# Mutations in a minibinder against the phage tail assembly chaperone TAC

Our target is the phage tail assembly chaperone protein, TAC, from Eubacteriales.

Target sequence: MNKTFQWNGEKFYFSALEAETTRKFIPEATKTAKALEDYEKDVVGVGNLLSADDIIAECKIIDAFLDTILGEGAVEKMFKGYDLGERVAATQKLTHLNNAQVKEYGETASKGLFA

Starting minibinder: MSLEDLSPEEQEEAEREREEHRLLVNQARLALVLIALGPEFAERAGDVVERIVEVGSLESYERADEAIDEYGGPEDQDRLIDELRAIADEVEGR

Every structure and change in binding here is a computational prediction, not a measurement.

## Glu43Leu

We begin in the binder's second helix, where Glu43 rests against target Val102, and swap it for leucine. The variant ranks about level with the start, which remains our working design. Leucine keeps that contact and also reaches target Lys103, so a negative charge seems unnecessary here.

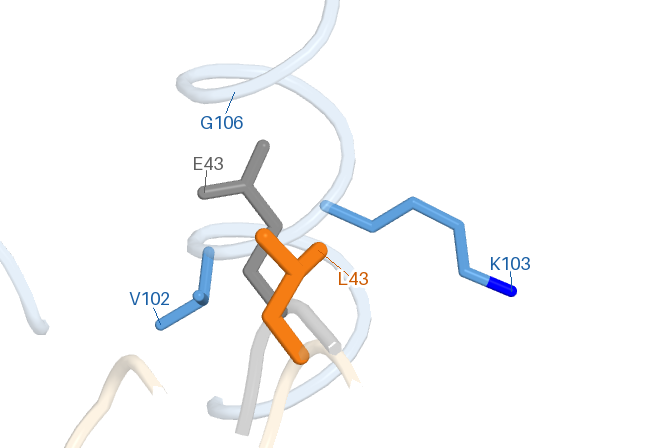
Glu43Leu, with the old side chain in gray, the new one in orange, and target Val102, Lys103 and Gly106 in blue. Only one of the repeated predictions is pictured each time, with dashes for its possible hydrogen bonds; a bond that most other predictions lack is treated as absent in the text.

## Arg18Ser

In the first helix, Arg18 hydrogen-bonds to the backbone of target Val44. With serine there, the design ranks lower. Serine touches target Leu49 and bonds to the backbone of Leu50, but apparently these contacts cannot replace arginine's long reach into this target loop.

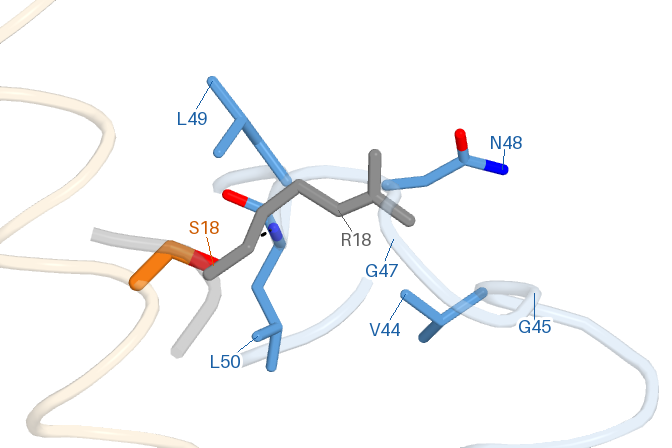
Arg18Ser beside the target loop, including Val44, Leu49 and Leu50.

## Leu32Asp

Now take Leu32, nestled among target Ala29, Thr32, Ala33, Phe65 and Thr91, and make it aspartate. This variant ranks far lower, and it cannot be placed reliably on the target. The likely trouble is the cost of burying a short, charged side chain in a largely nonpolar pocket.

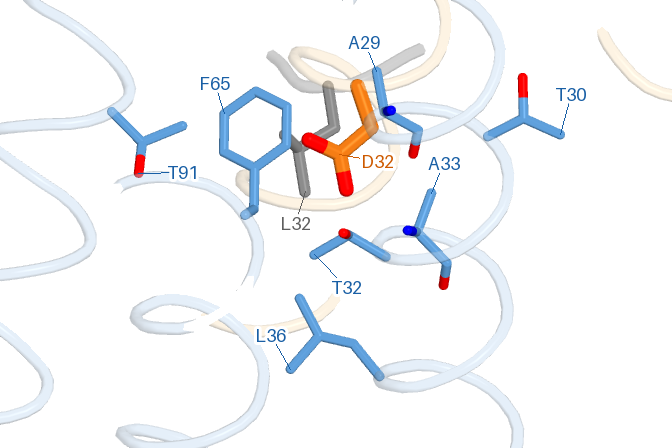
Leu32Asp laid onto the working design's pose, among target residues including Ala29, Ala33, Phe65 and Thr91.

## Val25Tyr

Binder Val25, in the first helix, lies against target Glu40. Changing it to tyrosine leaves the ranking essentially unchanged. The ring spreads across target Leu36, Glu37 and Glu40, while binder Arg29 loses touch with Leu36, so gains and losses may cancel. We keep valine.

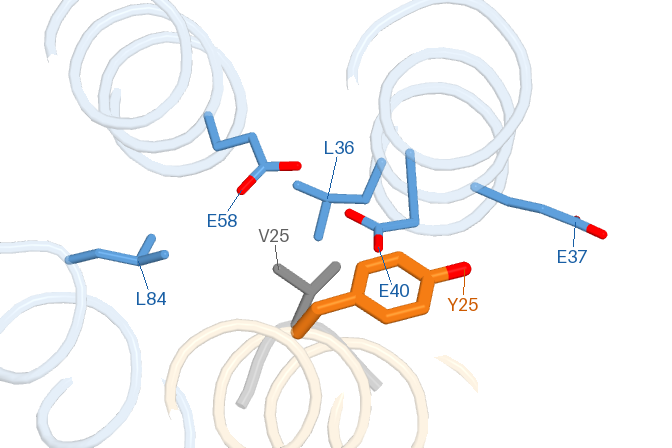
Val25Tyr with target Leu36, Glu37 and Glu40.

## Gly38Trp

Gly38 sits in the loop between the binder's first and second helices, just grazing target Ile26. What does tryptophan do here? It ranks far lower, with no dependable pose to inspect. Perhaps the ring lacks room, or the turn needs a backbone shape that glycine adopts most easily.

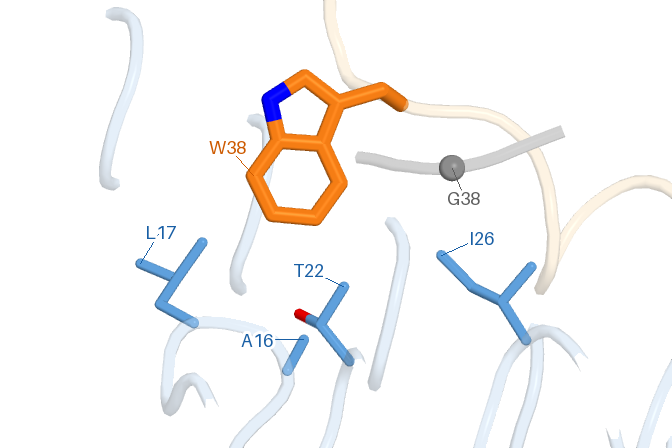
Gly38Trp with target Ala16, Leu17, Thr22 and Ile26.

## Gly46Asn

Next, Gly46, in the second helix and in faint contact with target Asn99, becomes asparagine. The variant ranks lower. The contact stays faint, and far away binder Leu3 gains packing and a backbone hydrogen bond with target Gly47. These contacts don't explain the drop.

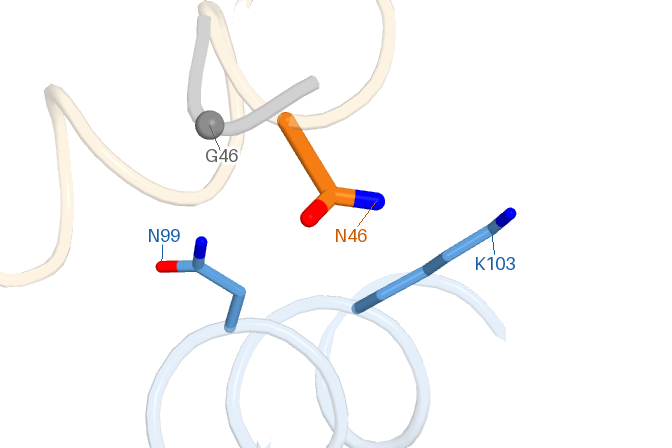
Gly46Asn near target Asn99 and Lys103.

## Pro39Ala

Pro39 opens the binder's second helix and leans on target Val102. Alanine in its place ranks lower, although it still meets Val102. Binder Asp65 now lies near target Glu37, like charge against like. That repulsion, or the loss of proline's rigidity, could be responsible.

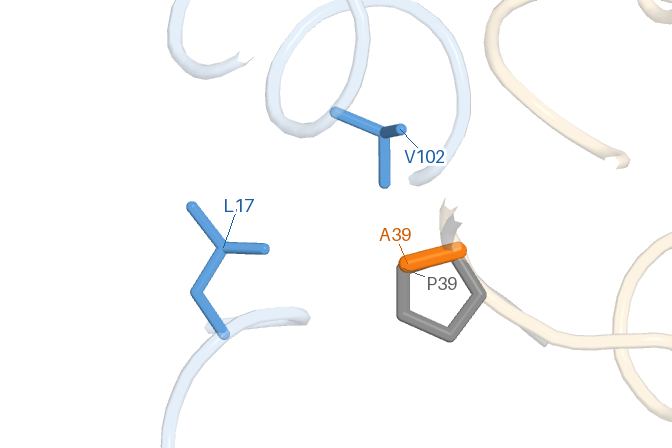
Pro39Ala with target Leu17 and Val102.

## Met1Ser

At the binder's very tip, Met1 lies on target Leu49. Replace it with serine, and the ranking hardly moves. Serine only brushes Leu49, while binder Arg18 and Glu50 add contacts with target Val44 and His96, respectively. Methionine's packing looks dispensable, but the working design stays as it is.

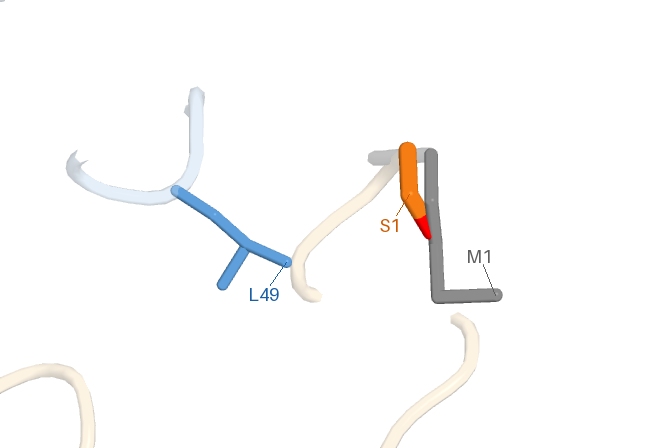
Met1Ser beside target Leu49.

## Ala36Leu

Near the end of the first helix, Ala36 sits against target Ala29 and Thr30. The leucine variant ranks far lower, and no trustworthy pose emerges. Helices can approach closely across an alanine, and a larger side chain probably pushes them apart.

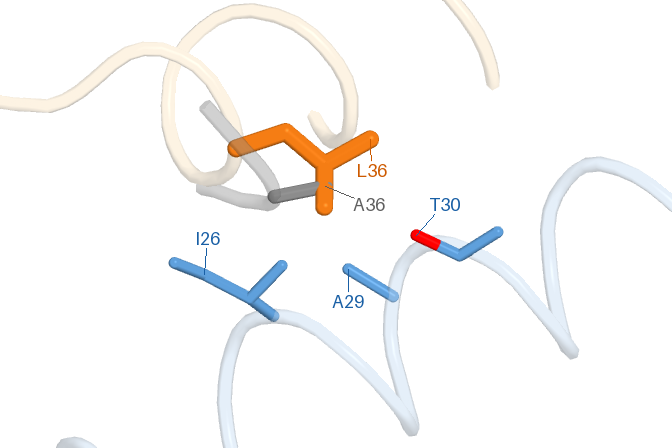
Ala36Leu with target Ile26, Ala29 and Thr30.

## Val53Glu

Back in the second helix, Val53 scarcely reaches target Gln92. With glutamate here, the variant ranks higher and becomes the working design. Glu53 lies along Gln92 and hydrogen-bonds to target His96. Binder Glu50 also settles against His96, and binder Arg29 bonds to the backbone of target Ala33. A longer side chain that accepts hydrogen bonds seems to suit this polar patch.

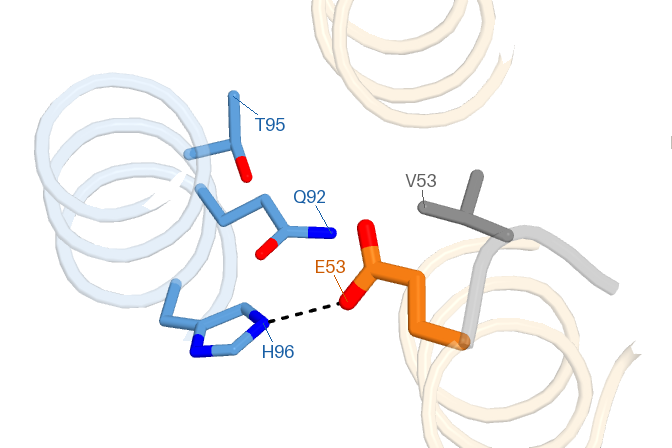
Val53Glu with target Gln92, Thr95 and His96.

## Glu50Asp

One turn away, binder Glu50 touches target His96 and hydrogen-bonds to target Asn99. Aspartate offers the same charge on a chain one carbon shorter. It ranks lower than the working design. The bond to Asn99 disappears and His96 is only just within range, which suggests that reach matters here.

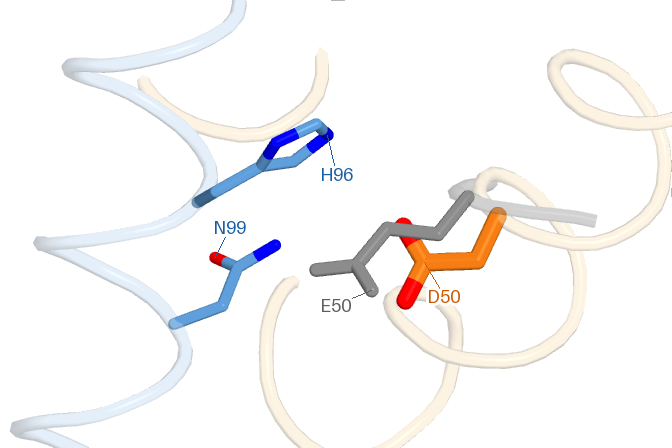
Glu50Asp with target His96 and Asn99.

## Gly56Asn

Gly56, in the loop after the second helix, has no lasting contact with the target. Mutating it to asparagine sends the design far lower in the ranking. Asn56 does hydrogen-bond to target Gln92, but among other shifts, binder Arg29 loses its salt bridge to target Glu37 and its bond to the backbone of Ala33. Replacing glycine may strain the loop and alter how the helices sit.

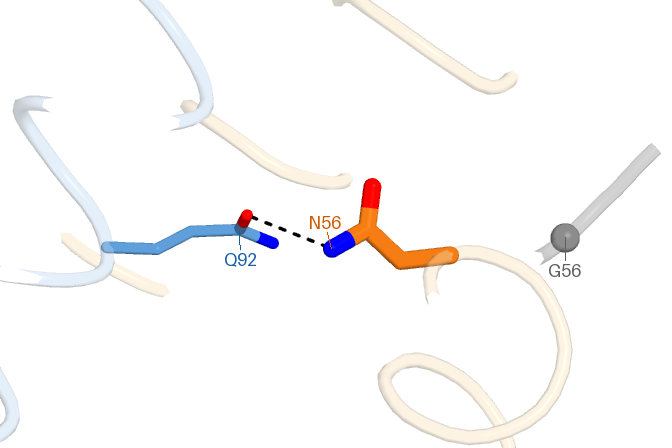
Gly56Asn near target Gln92, with the old binder laid onto the new pose.

## Val49Ala

Val49, in the second helix, also lacks a steady partner on the target. Trimmed to alanine, it gives a variant that ranks about the same. Alanine makes no steady contact either, and the scattered gains and losses elsewhere appear to balance. Valine stays.

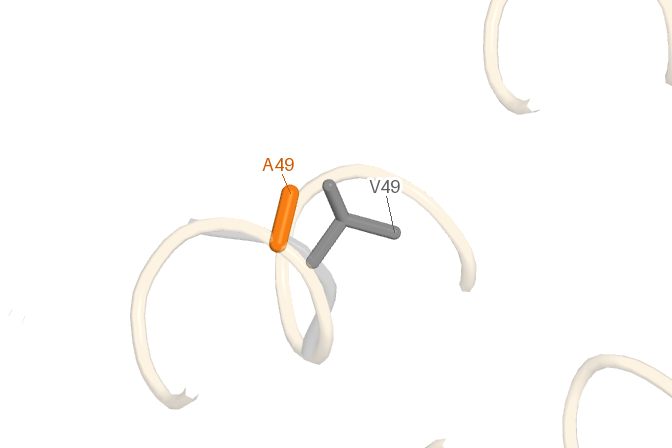
Val49Ala, with no target residue close enough to be drawn.

## His21Trp

Consider His21 in the first helix, which hydrogen-bonds to target Glu40 and Glu58 and touches Leu50. Tryptophan here ranks lower. Its larger ring contacts target Leu50, Ile55, Glu58 and Leu84 and keeps the bond to Glu58, but loses the one to Glu40. Histidine has two ring nitrogens to tryptophan's one, and bridging the glutamates is probably worth more than extra packing.

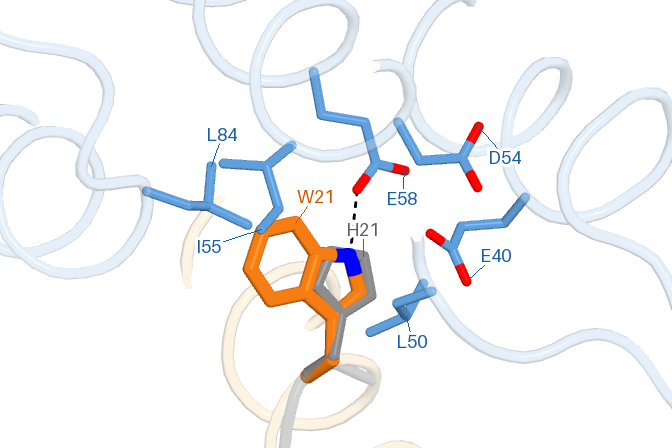
His21Trp among target residues including Glu40, Leu50, Ile55, Glu58 and Leu84.

## Gly38Tyr

We return to binder Gly38 and its glancing contact with target Ile26, this time with tyrosine. The variant ranks far lower. The ring does settle onto Ile26, but binder Ala36 loses target Thr30, and binder Met1 loses target Leu49. As with tryptophan, bulk in this turn may disturb the wider fit.

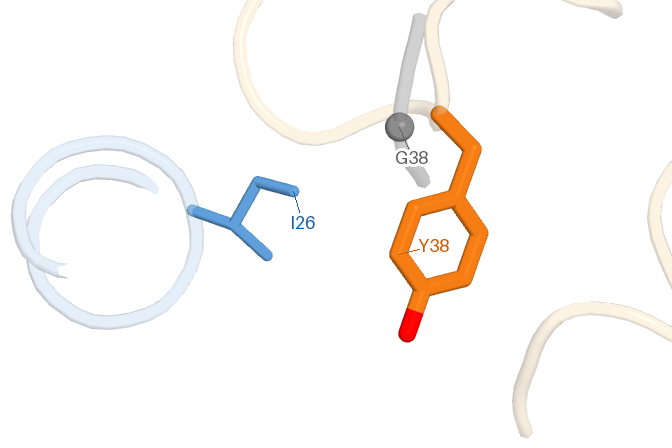
Gly38Tyr beside target Ile26.

## Ala31Ser

In the working design, Ala31 of the first helix meets target Gln92 and Thr95. Serine adds a hydroxyl, and the ranking holds about steady. Ser31 retains only the Thr95 contact, while binder Arg22 gains a salt bridge to target Glu40. Either small residue seems to fit, and we keep alanine.

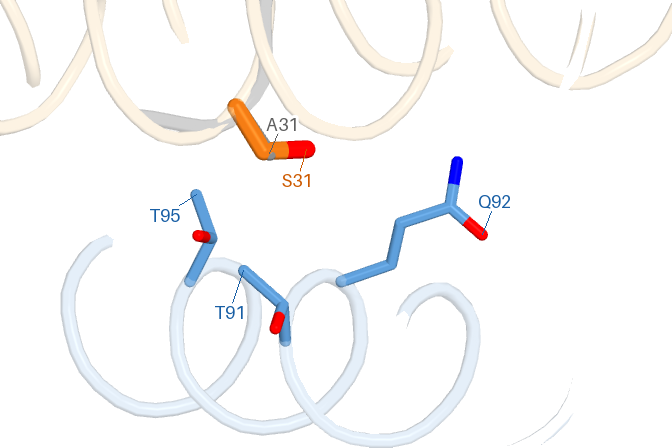
Ala31Ser with target Thr91, Gln92 and Thr95.

## Asp47Ala

Asp47, in the second helix, forms a salt bridge with target Lys103. Suppose it becomes alanine. The variant ranks higher, so this mutation joins Val53Glu in the working design. Ala47 has no steady target contact, though binder Leu24 now meets target Val88 and binder Arg29 meets target Ala33. The bridge may have contributed little, and alanine may help by favoring a helix and reducing repulsion within an acidic binder.

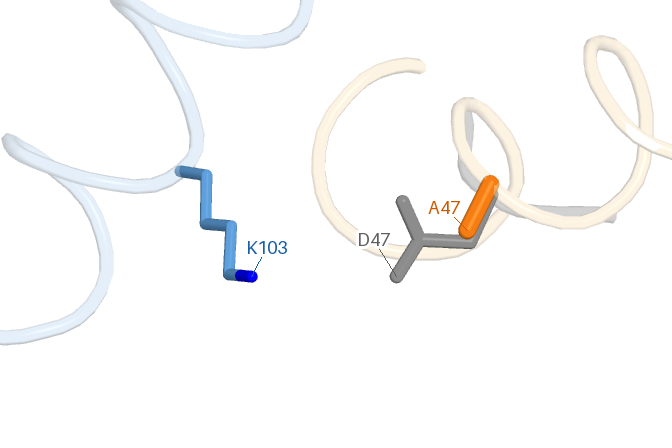
Asp47Ala near target Lys103.

## Glu43Leu alongside Ala47 and Glu53

Binder Glu43 still rests on target Val102, and leucine comes up again in this new setting. Once more the ranking is about even. Leucine simply takes over the Val102 contact, suggesting that either side chain's carbons can supply it. Glutamate remains.

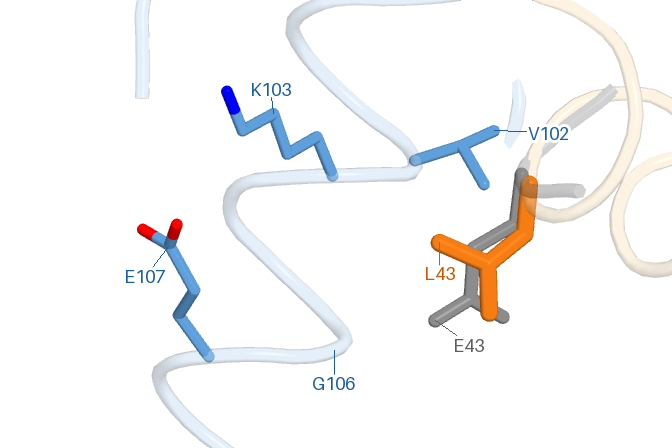
Glu43Leu with target Val102, Lys103, Gly106 and Glu107.

## Val33Arg

Val33, in the first helix, makes no persistent contact with the target. The arginine variant ranks higher and takes over as the working design. Arg33 only skims target Ala33. Elsewhere, binder Ile35 gains contact with target Asn98, binder Arg18 stops packing against target Val44, and binder Asp69 is no longer near the like charge of target Glu37. The benefit may be indirect, with a positive charge easing repulsion between acidic surfaces.

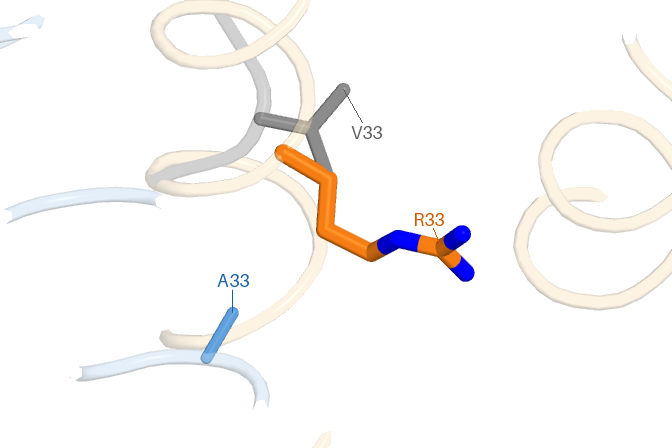
Val33Arg near target Ala33.

## Val33Arg, Asp47Ala and Val53Glu together

The best design of the series carries these three mutations. It ranks far higher than the start, and its interface is predicted with confidence.

Final sequence: MSLEDLSPEEQEEAEREREEHRLLVNQARLALRLIALGPEFAERAGAVVERIEEVGSLESYERADEAIDEYGGPEDQDRLIDELRAIADEVEGR

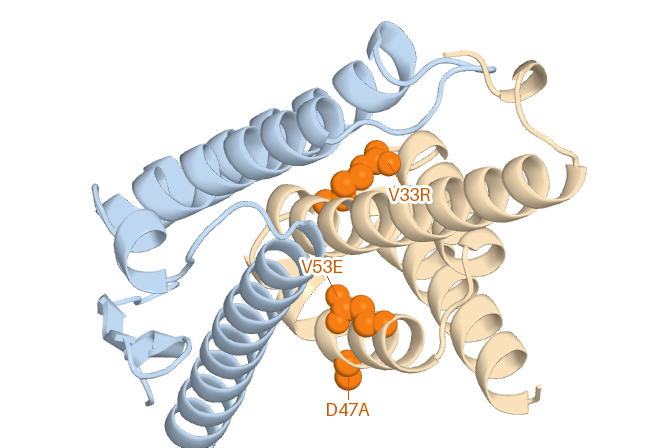
The whole final complex, with the target in pale blue, the binder in pale orange, and the side chains that differ from the start as orange spheres.

So what does this target want from a binder? The predictions favor a nonpolar center on the first helix, with Leu32 in the pocket around target Phe65 and a small Ala36 against target Thr30. Binder Leu24, Ala28 and Ile35 extend that surface, and Arg29 pairs with target Glu37, though these positions go untested here. Toward one end, the predictions prefer Arg18 reaching the target loop's backbone and His21 bridging target Glu40 and Glu58.

On the second helix, they favor the reach of glutamate, with Glu50 bonding to target Asn99 and Glu53 to target His96. Alanine at binder position 47 and arginine at 33 are preferred despite little direct contact, while positions 1, 25, 31, 43 and 49 tolerate the substitutions tried.

For predicted binding, avoid a buried acid at binder position 32, bulk at 36 or 38, tryptophan at 21, and shorter side chains at 18 or 50. Keep Pro39 and the glycines at 38, 46 and 56, even where a replacement offers a new contact.